The target is dTDP-4-dehydrorhamnose 3,5-epimerase from Deinococci, an enzyme of rhamnose biosynthesis. The site considered here consists mostly of loops, with a little strand and helix.

Target sequence: MELVPQSIPDVKLLVPKVHRDARGFFLERWRADASAVAGLPSRWAQDNHSRSGRGTLRGLHYQLAAHAQGKLVGVTRGRVLDVAVDLRRGSPTFGQHVKAVLDDENLHQLWVPPGFAHGFLVLSDVADVLYKVDQPYAPAAERGVRWDDPTLAIDWGLDAAPGLEPTLSPKDAALPRLEAAEFDFGYA

The starting design is a 68-residue helical minibinder: RRLTRAQFEAAMDRLRQLARRKRRGQLSDKQVRFILANLREVRERLSPAEAAEFDAFLEEHFGEYWGR

Co-folded model of the target and the binder:
């Protein structure tokens, strides 16, 4: 297992060792005792699972600083474009984002640190997204930024996928633009 | 606390991106001011040489928003 820093260095890609044979594959998705995971949480509060169809876009979500979550995100079936947005005020990368393709062939996971907004777009017919969080869901602290915010300028790859129209929940479709969003993360 | 060289380069890349999008009319004045307000905090963590480079870029590309 290897941790690969991304264009925002606090965002990490976990590249697993995958053991493959004629029956399929085996991997250790996470190990608490491996030196390669140093700097990630040693404890997790909650594991989450979603199943979504093609074109589903969930996000961009976070919880306010008192309940901030780090997320270790992976895909066990299908393929998604996973996105992490830096919302830490004073960060040299504030308002920048990282994208990673997570799928059931590469078996990569993305570490989305506290202070980042998270979302994903389903590229396959069905995707199972599983992620660990280091703080529990706190609905009163849940906030978001709209997926198509012009300041963030996230390229979701829709031009390369003709006929793919994003489908969002009403709540996600109504999320504010960055300049109107509530967030309180610092950078130290 | 000072930023690393890599963190300084990331801040400059953000400025270049912001400048390009401003020139293309893709951002309102409000959106530009929002991002520049965050970058003032970053400026305080730069070395004198890095701050000079940062300030020169802002003067050239964002003069109407920066300075005084």
């Amino acid at each position: 297992m290897e941790l690969v820093p991304q264009s925002i260095p606090d965002v990490k890609l976990l590249v697993p060792k995958v053991h493959r044979d004629a029956r399929g594959f085996f991997l250790e998705r996470w190990r608490a005792d491996a030196s390669a995971v140093a700097g990630l949480p040693s404890r997790w509060a909650q594991d989450n699972h979603s199943r979504s169809g093609r074109g589903t876009l969930r996000g961009l979500h976070y919880q306010l600083a008192a309940h901030a979550q780090g997320k270790l995100v992976g895909v066990t079936r299908g393929r998604v474009l996973d996105v992490a947005v830096d919302l830490r005020r004073g960060s040299p990368t504030f308002g920048q984002h990282v994208k990673a393709v997570l799928d059931d062939e590469n078996l990569h996971q993305l570490w989305v640190p506290p202070g980042f907004a998270h979302g994903f777009l389903v590229l396959s017919d069905v995707a199972d997204v599983l992620y660990k969080v280091d703080q529990p869901y706190a609905p009163a602290a849940e906030r978001g930024v709209r997926w198509d915010d012009p300041t963030l300028a996230i390229d979701w790859g829709l031009d390369a996928a003709p006929g793919l129209e994003p489908t969002l929940s009403p709540k996600d479709a109504a999320l504010p633009r960055l300049e109107a969003a509530e967030f309180d993360f610092g950078y130290a | 606390r000072r930023l690393t060289r890599a963190q300084f380069e990331a801040a400059m890349d953000r400025l270049r991106q912001l400048a390009r999008r401003k020139r293309r009319g893709q951002l309102s004045d409000k959106q530009v001011r929002f991002i520049l307000a965050n970058l003032r905090e970053v400026r305080e963590r730069l070395s004198p040489a890095e701050a000079a480079e940062f300030d020169a870029f802002l003067e050239e590309h964002f003069g109407e928003y920066w300075g005084r």

All structures and binding outcomes below come from computation, and none has been measured. Each round makes substitutions in the best design so far, called the parent sequence, and is compared with it.

Round 1 makes F62L in the binder's third helix. The starting design has no reliable modelled pose, so no contacts can be assigned to Phe62. Computed binding goes up, and the variant becomes the parent sequence. Leu62 has no consistent contact with the target, so any benefit is probably indirect, perhaps through helix packing.

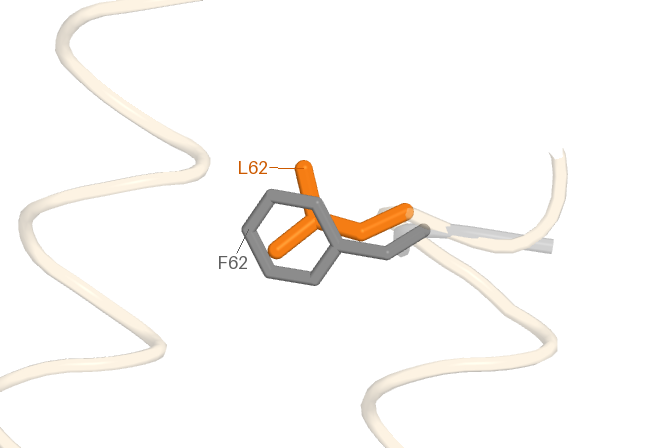
F62L, with no target residue near enough to draw; close-ups show old side chains in gray, new ones in orange and target residues in blue. Each close-up shows one of several predicted models, with close polar atoms joined by dashes; only those that persist from model to model count as bonds in the text.

Round 2 tries N38S in the second helix, where Asn38 lies against the target's Phe94. Predicted affinity decreases, and Asn38 stays. The variant cannot be placed reliably. Serine may be too short to span the gap to this target loop.

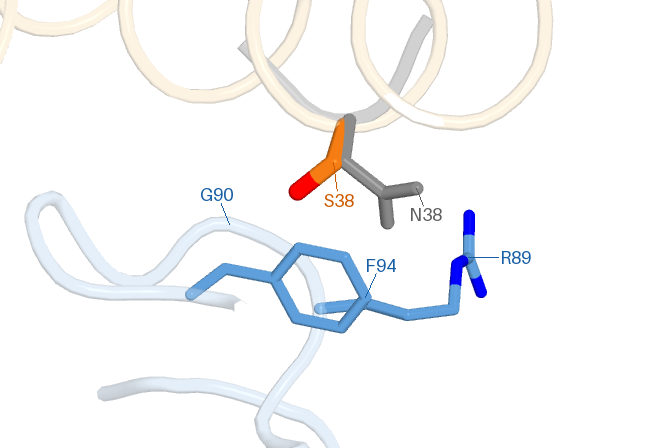
N38S beside the target's Arg89, Gly90 and Phe94.

Round 3 pairs S28T, at a loop position with no lasting target contact, with E41L in the second helix, where Glu41 rests on the target's Gly90. The pair is expected to enhance affinity, and both are kept. Thr28 stays out of the interface, Leu41 still covers Gly90, and the binder's Arg14 gains a hydrogen bond to the backbone of target Thr151. Leucine plausibly covers a glycine at less cost than a carboxylate that must shed water, though neither substitution is tested alone.

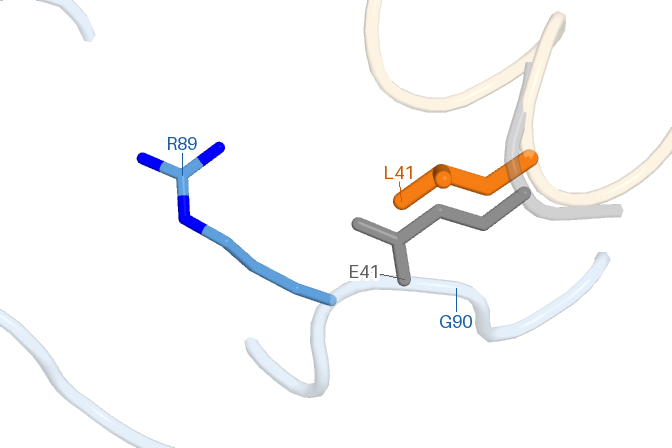
E41L beside the target's Arg89 and Gly90.

Round 4 introduces F34E and R45E in the second helix. Phe34 sits against the target's Phe94, Leu178, Glu179 and Phe183, and Arg45 against its Tyr187. Computed binding drops sharply, and both are discarded. No dependable pose remains. Placing a negative charge in a largely hydrophobic patch beside Glu179 is a likely cause, although losing Arg45 may also matter.

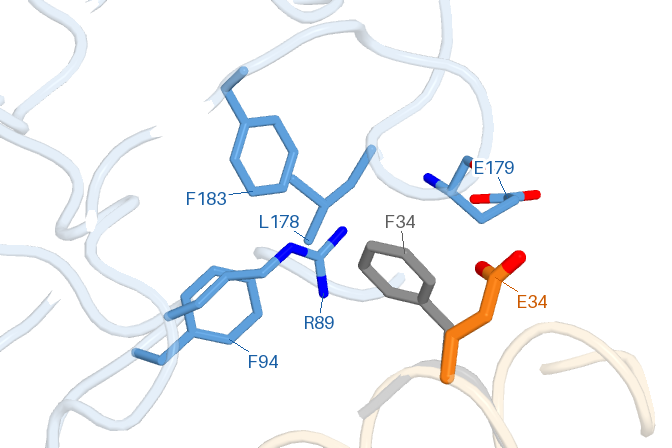
F34E, overlaid on the parent's pose, with the target's Arg89, Phe94, Leu178, Glu179 and Phe183.

Round 5 makes Q17K in the first helix, where Gln17 has no persistent target contact. Predicted affinity decreases greatly, so glutamine is retained. Lys17 has no stable partner either, and the contacts leave the loss unexplained.

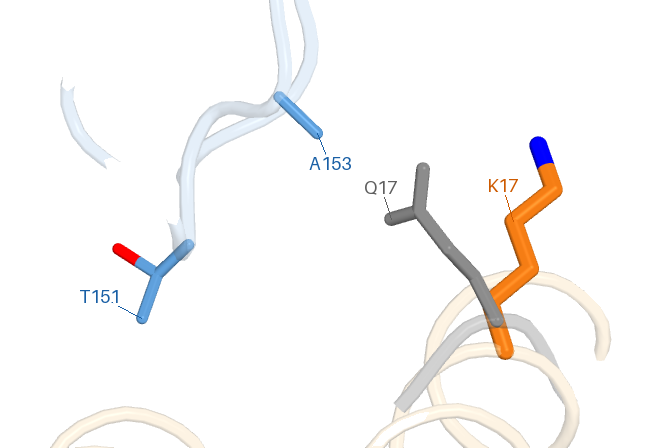
Q17K near the target's Thr151 and Ala153.

Round 6 combines F34L and I35M. Phe34 occupies the patch around target Phe94 and Leu178, while Ile35 touches target Thr151. Computed binding goes up, and both enter the parent sequence. Leu34 keeps only Leu178 and Glu179, but Met35 reaches Phe94 as well as Thr151. A smaller residue at 34 and a flexible neighbor may share this surface more comfortably. Elsewhere, the binder's Arg21 replaces Arg14 in bonding to the Thr151 backbone, Leu27 eases away from target Pro150, and Asn38 loses a hydrogen bond to the backbone of target Ser91.

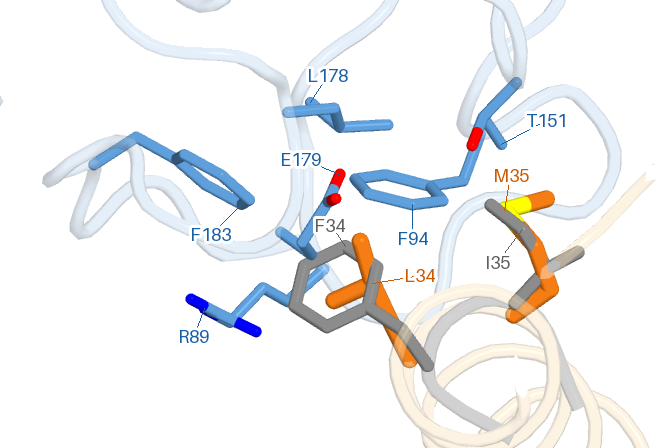
F34L and I35M among the target's Arg89, Phe94, Thr151, Leu178, Glu179 and Phe183.

Round 7 tests Q31P near the start of the second helix, where Gln31 touches and hydrogen-bonds to the target's Glu179. Predicted affinity is essentially unchanged, and the parent sequence stands. Pro31 leans on target Thr151 instead, while the binder's Leu3 and Arg45 stop packing on Pro92 and Tyr187, respectively. A helix's first turn often tolerates proline, and the new contact may offset the losses.

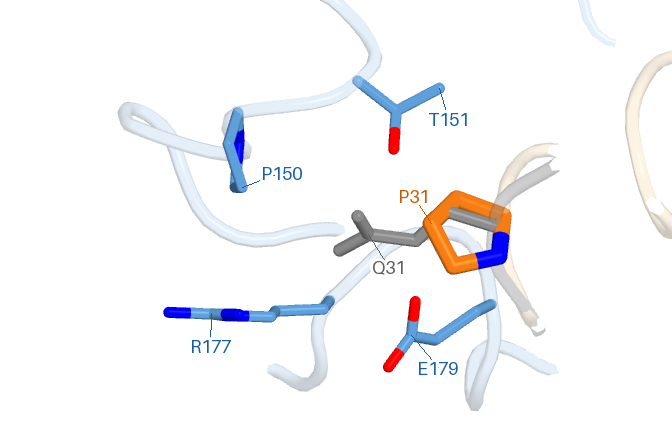
Q31P with the target's Pro150, Thr151, Arg177 and Glu179.

Round 8 places R14P in the middle of the first helix, where Arg14 lies along the target's Gln96. The substitution is expected to reduce affinity and is dropped. Pro14 still meets Gln96, binder Ala11 settles on target Pro92, and Asn38 regains its bond to Ser91, but the binder's Arg1 loses one to the backbone of target Ala188. Proline lacks the amide hydrogen needed in mid-helix, so distortion is a plausible cause.

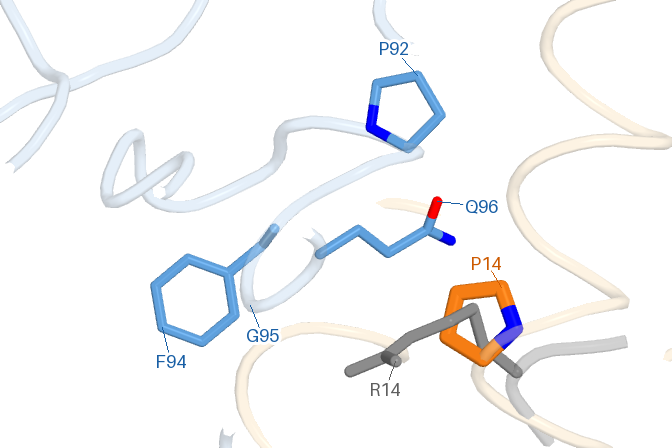
R14P with the target's Pro92, Phe94, Gly95 and Gln96.

Round 9 brings L41M and R45Q. Leu41 covers the target's Arg89 and Gly90, while Arg45 lies against Tyr187 and hydrogen-bonds to its backbone. Computed binding goes down, and neither is kept. Met41 preserves leucine's contacts, but Gln45 leaves Tyr187 and only grazes Gly90. The Arg1 bond to Ala188 also disappears. This pattern suggests that glutamine lacks arginine's reach, without ruling out a cost from methionine.

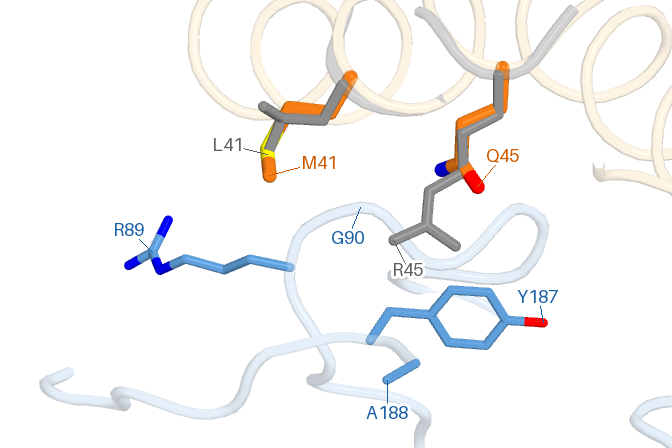
L41M and R45Q with the target's Arg89, Gly90, Tyr187 and Ala188.

Round 10 makes L3I in the binder's opening loop, where Leu3 rests on the target's Pro92. Predicted affinity decreases, so Leu3 remains. Ile3 only brushes the proline, perhaps because branching next to the backbone leaves less bulk where the ring lies.

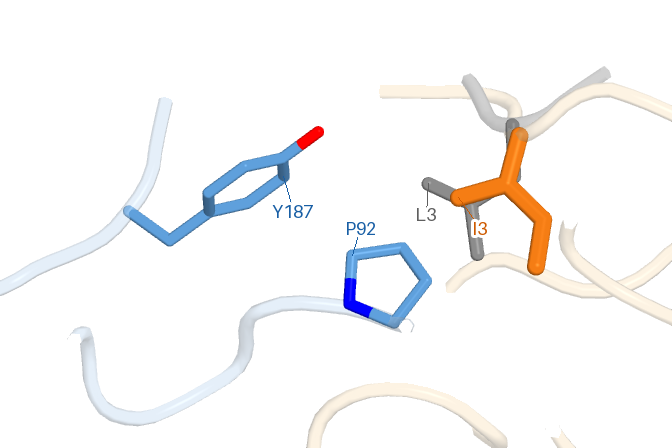
L3I beside the target's Pro92 and Tyr187.

Round 11 combines R1K, A11I and R45W. Arg1 and Arg45 hydrogen-bond to the backbones of target Ala188 and Tyr187, respectively, and Ala11 lightly touches Pro92. The set is expected to reduce affinity greatly and is rejected. The modelled pose becomes unreliable. Both arginine bonds are at risk and isoleucine may crowd Pro92, but these effects cannot be separated.

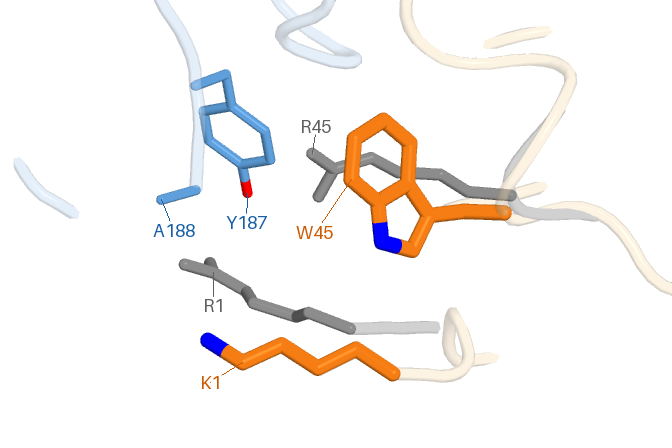
R45W and R1K, overlaid on the parent's pose, with the target's Tyr187 and Ala188.

Round 12 tries K30F in the second helix, where Lys30 lies against the target's Glu179. Computed binding falls steeply, and lysine stays. The variant has no well-defined placement. A flexible, positive side chain probably suits this acidic neighbor much better than a rigid, nonpolar ring.

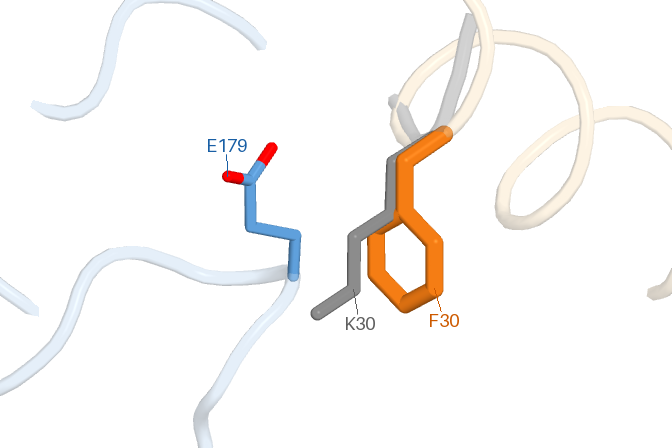
K30F beside the target's Glu179.

Round 13 introduces L27V, Q31E and L34N. Leu27 skims the target's Pro150 and Thr151, Gln31 hydrogen-bonds to Glu179, and Leu34 contacts Leu178 and Glu179. Predicted affinity decreases markedly, leaving the parent sequence in place. No trustworthy pose emerges. Since position 31 tolerates proline, losing its hydrogen bond seems an insufficient explanation. Repulsion between Glu31 and Glu179, a polar Asn34 against Leu178 and the shorter Val27 could all contribute.

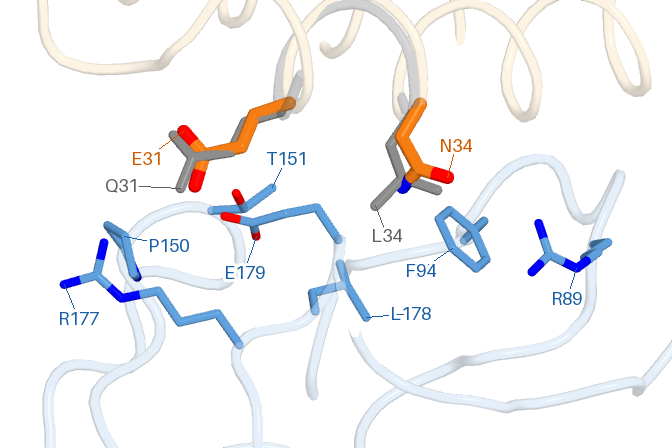
L34N and Q31E, overlaid on the parent's pose, near the target's Phe94, Thr151, Leu178 and Glu179.

Round 14 makes R14G, again replacing the binder arginine that lies along target Gln96. Computed binding goes up, and Gly14 is carried forward. Glycine hardly touches Gln96, but the backbone of binder Ala10 now hydrogen-bonds to that residue. The binder's Ala11 and Arg21 pack against target Pro92 and Ala153, respectively, while its Val42 leaves Gly90. Removing the side chain may let the helix approach more closely, without the kink that proline tends to impose.

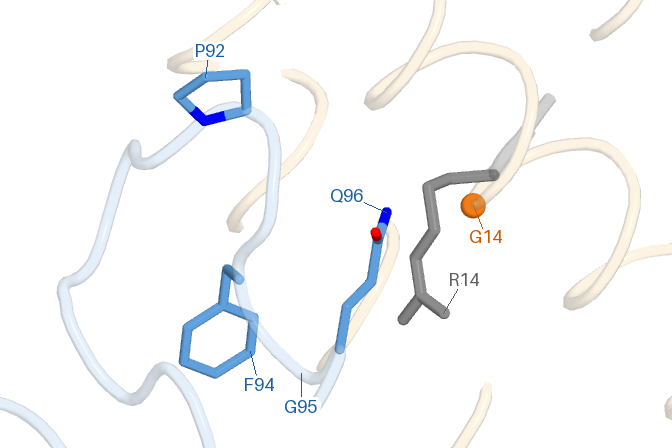
R14G with the target's Pro92, Phe94, Gly95 and Gln96.

Round 15 pairs Q7L with M35L. Gln7, in the first helix, touches the target's Pro92 and hydrogen-bonds to Tyr187, while Met35 spans Phe94 and Thr151. Predicted affinity decreases substantially, and both are set aside. The leucines keep the packing partners, but Leu7 cannot make the hydrogen bond. The binder's Leu3 and Ala11 leave Pro92, Ala10 trades its Gln96 bond for contact with Pro92, and Gln31 gains a bond to Thr151. Gln7 may hold the first helix in register, though M35L could share responsibility.

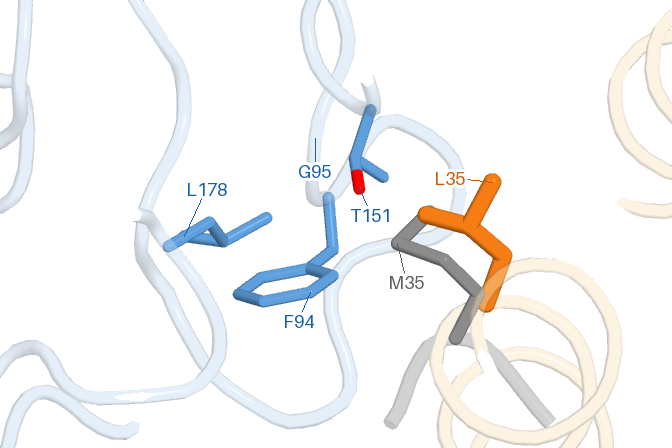
M35L with the target's Phe94, Gly95, Thr151 and Leu178.

Round 16 combines L3F, L39A and S47T. Leu3 rests on the target's Pro92, whereas Leu39 in the second helix and Ser47 in a loop have no regular target contact. Together they are expected to enhance affinity, and all three are adopted. Phe3 reaches both Pro92 and Tyr187, while Ala39 and Thr47 remain outside the interface. Binder Val42 leaves Pro92, and Arg21 and Arg45 lose hydrogen bonds to the backbones of target Pro150 and Tyr187, respectively. An aromatic ring bridging proline and tyrosine is a plausible source of the gain, but it is not isolated here.

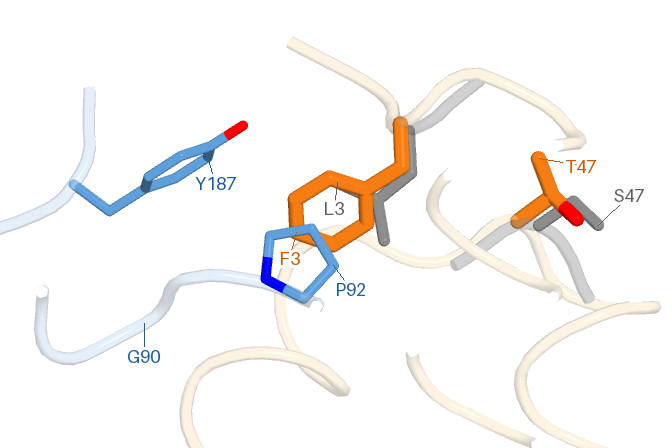
L3F and S47T with the target's Gly90, Pro92 and Tyr187.

Round 17 tests F3H, replacing the binder ring that spans target Pro92 and Tyr187. Computed binding holds about level, and Phe3 stays. His3 keeps both contacts, suggesting that a flat ring matters more here than strong hydrophobicity.

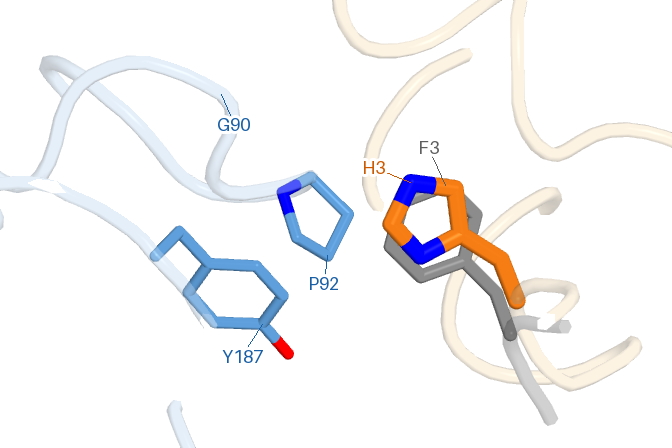
F3H with the target's Gly90, Pro92 and Tyr187.

The best design is the one from round 16, carrying L3F, R14G, S28T, F34L, I35M, L39A, E41L, S47T and F62L. Its predicted affinity is far above that of the starting design, and its interface is modelled with confidence.

Final sequence: RRFTRAQFEAAMDGLRQLARRKRRGQLTDKQVRLMLANARLVRERLTPAEAAEFDAFLEEHLGEYWGR

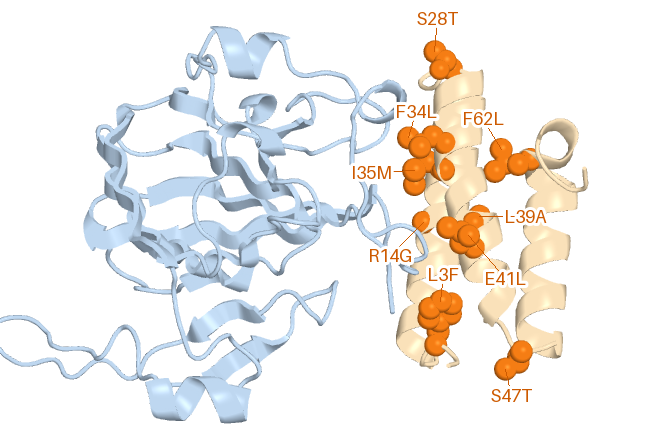
The final complex, with the target in pale blue, the binder in pale orange and side chains that differ from the start as orange spheres.

Around the target's Pro92 and Tyr187, the predictions favor a flat ring at binder position 3, a hydrogen-bonding Gln7, a small Ala11 and a long Arg45. Glycine at 14 appears to let the Ala10 backbone reach target Gln96. Along the target loop from Arg89 to Phe94, they favor a nonpolar Leu41 and Asn38, which in the final model hydrogen-bonds to the Gly90 and Ser91 backbones.

Across the target's Phe94, Thr151 and Leu178, the preferred pair is the hydrophobic Leu34 and Met35, with binder Leu27 and Arg21 engaging the loop around Thr151. Target Glu179 is best met by a positive Lys30, beside glutamine or proline at 31.

The predictions disfavor isoleucine at binder position 3, proline at 14, lysine at 17, phenylalanine at 30 and serine at 38. With less certainty, because these substitutions come in groups, they also argue against acidic residues facing Glu179, polar residues at 34, and giving up Gln7 or Arg45.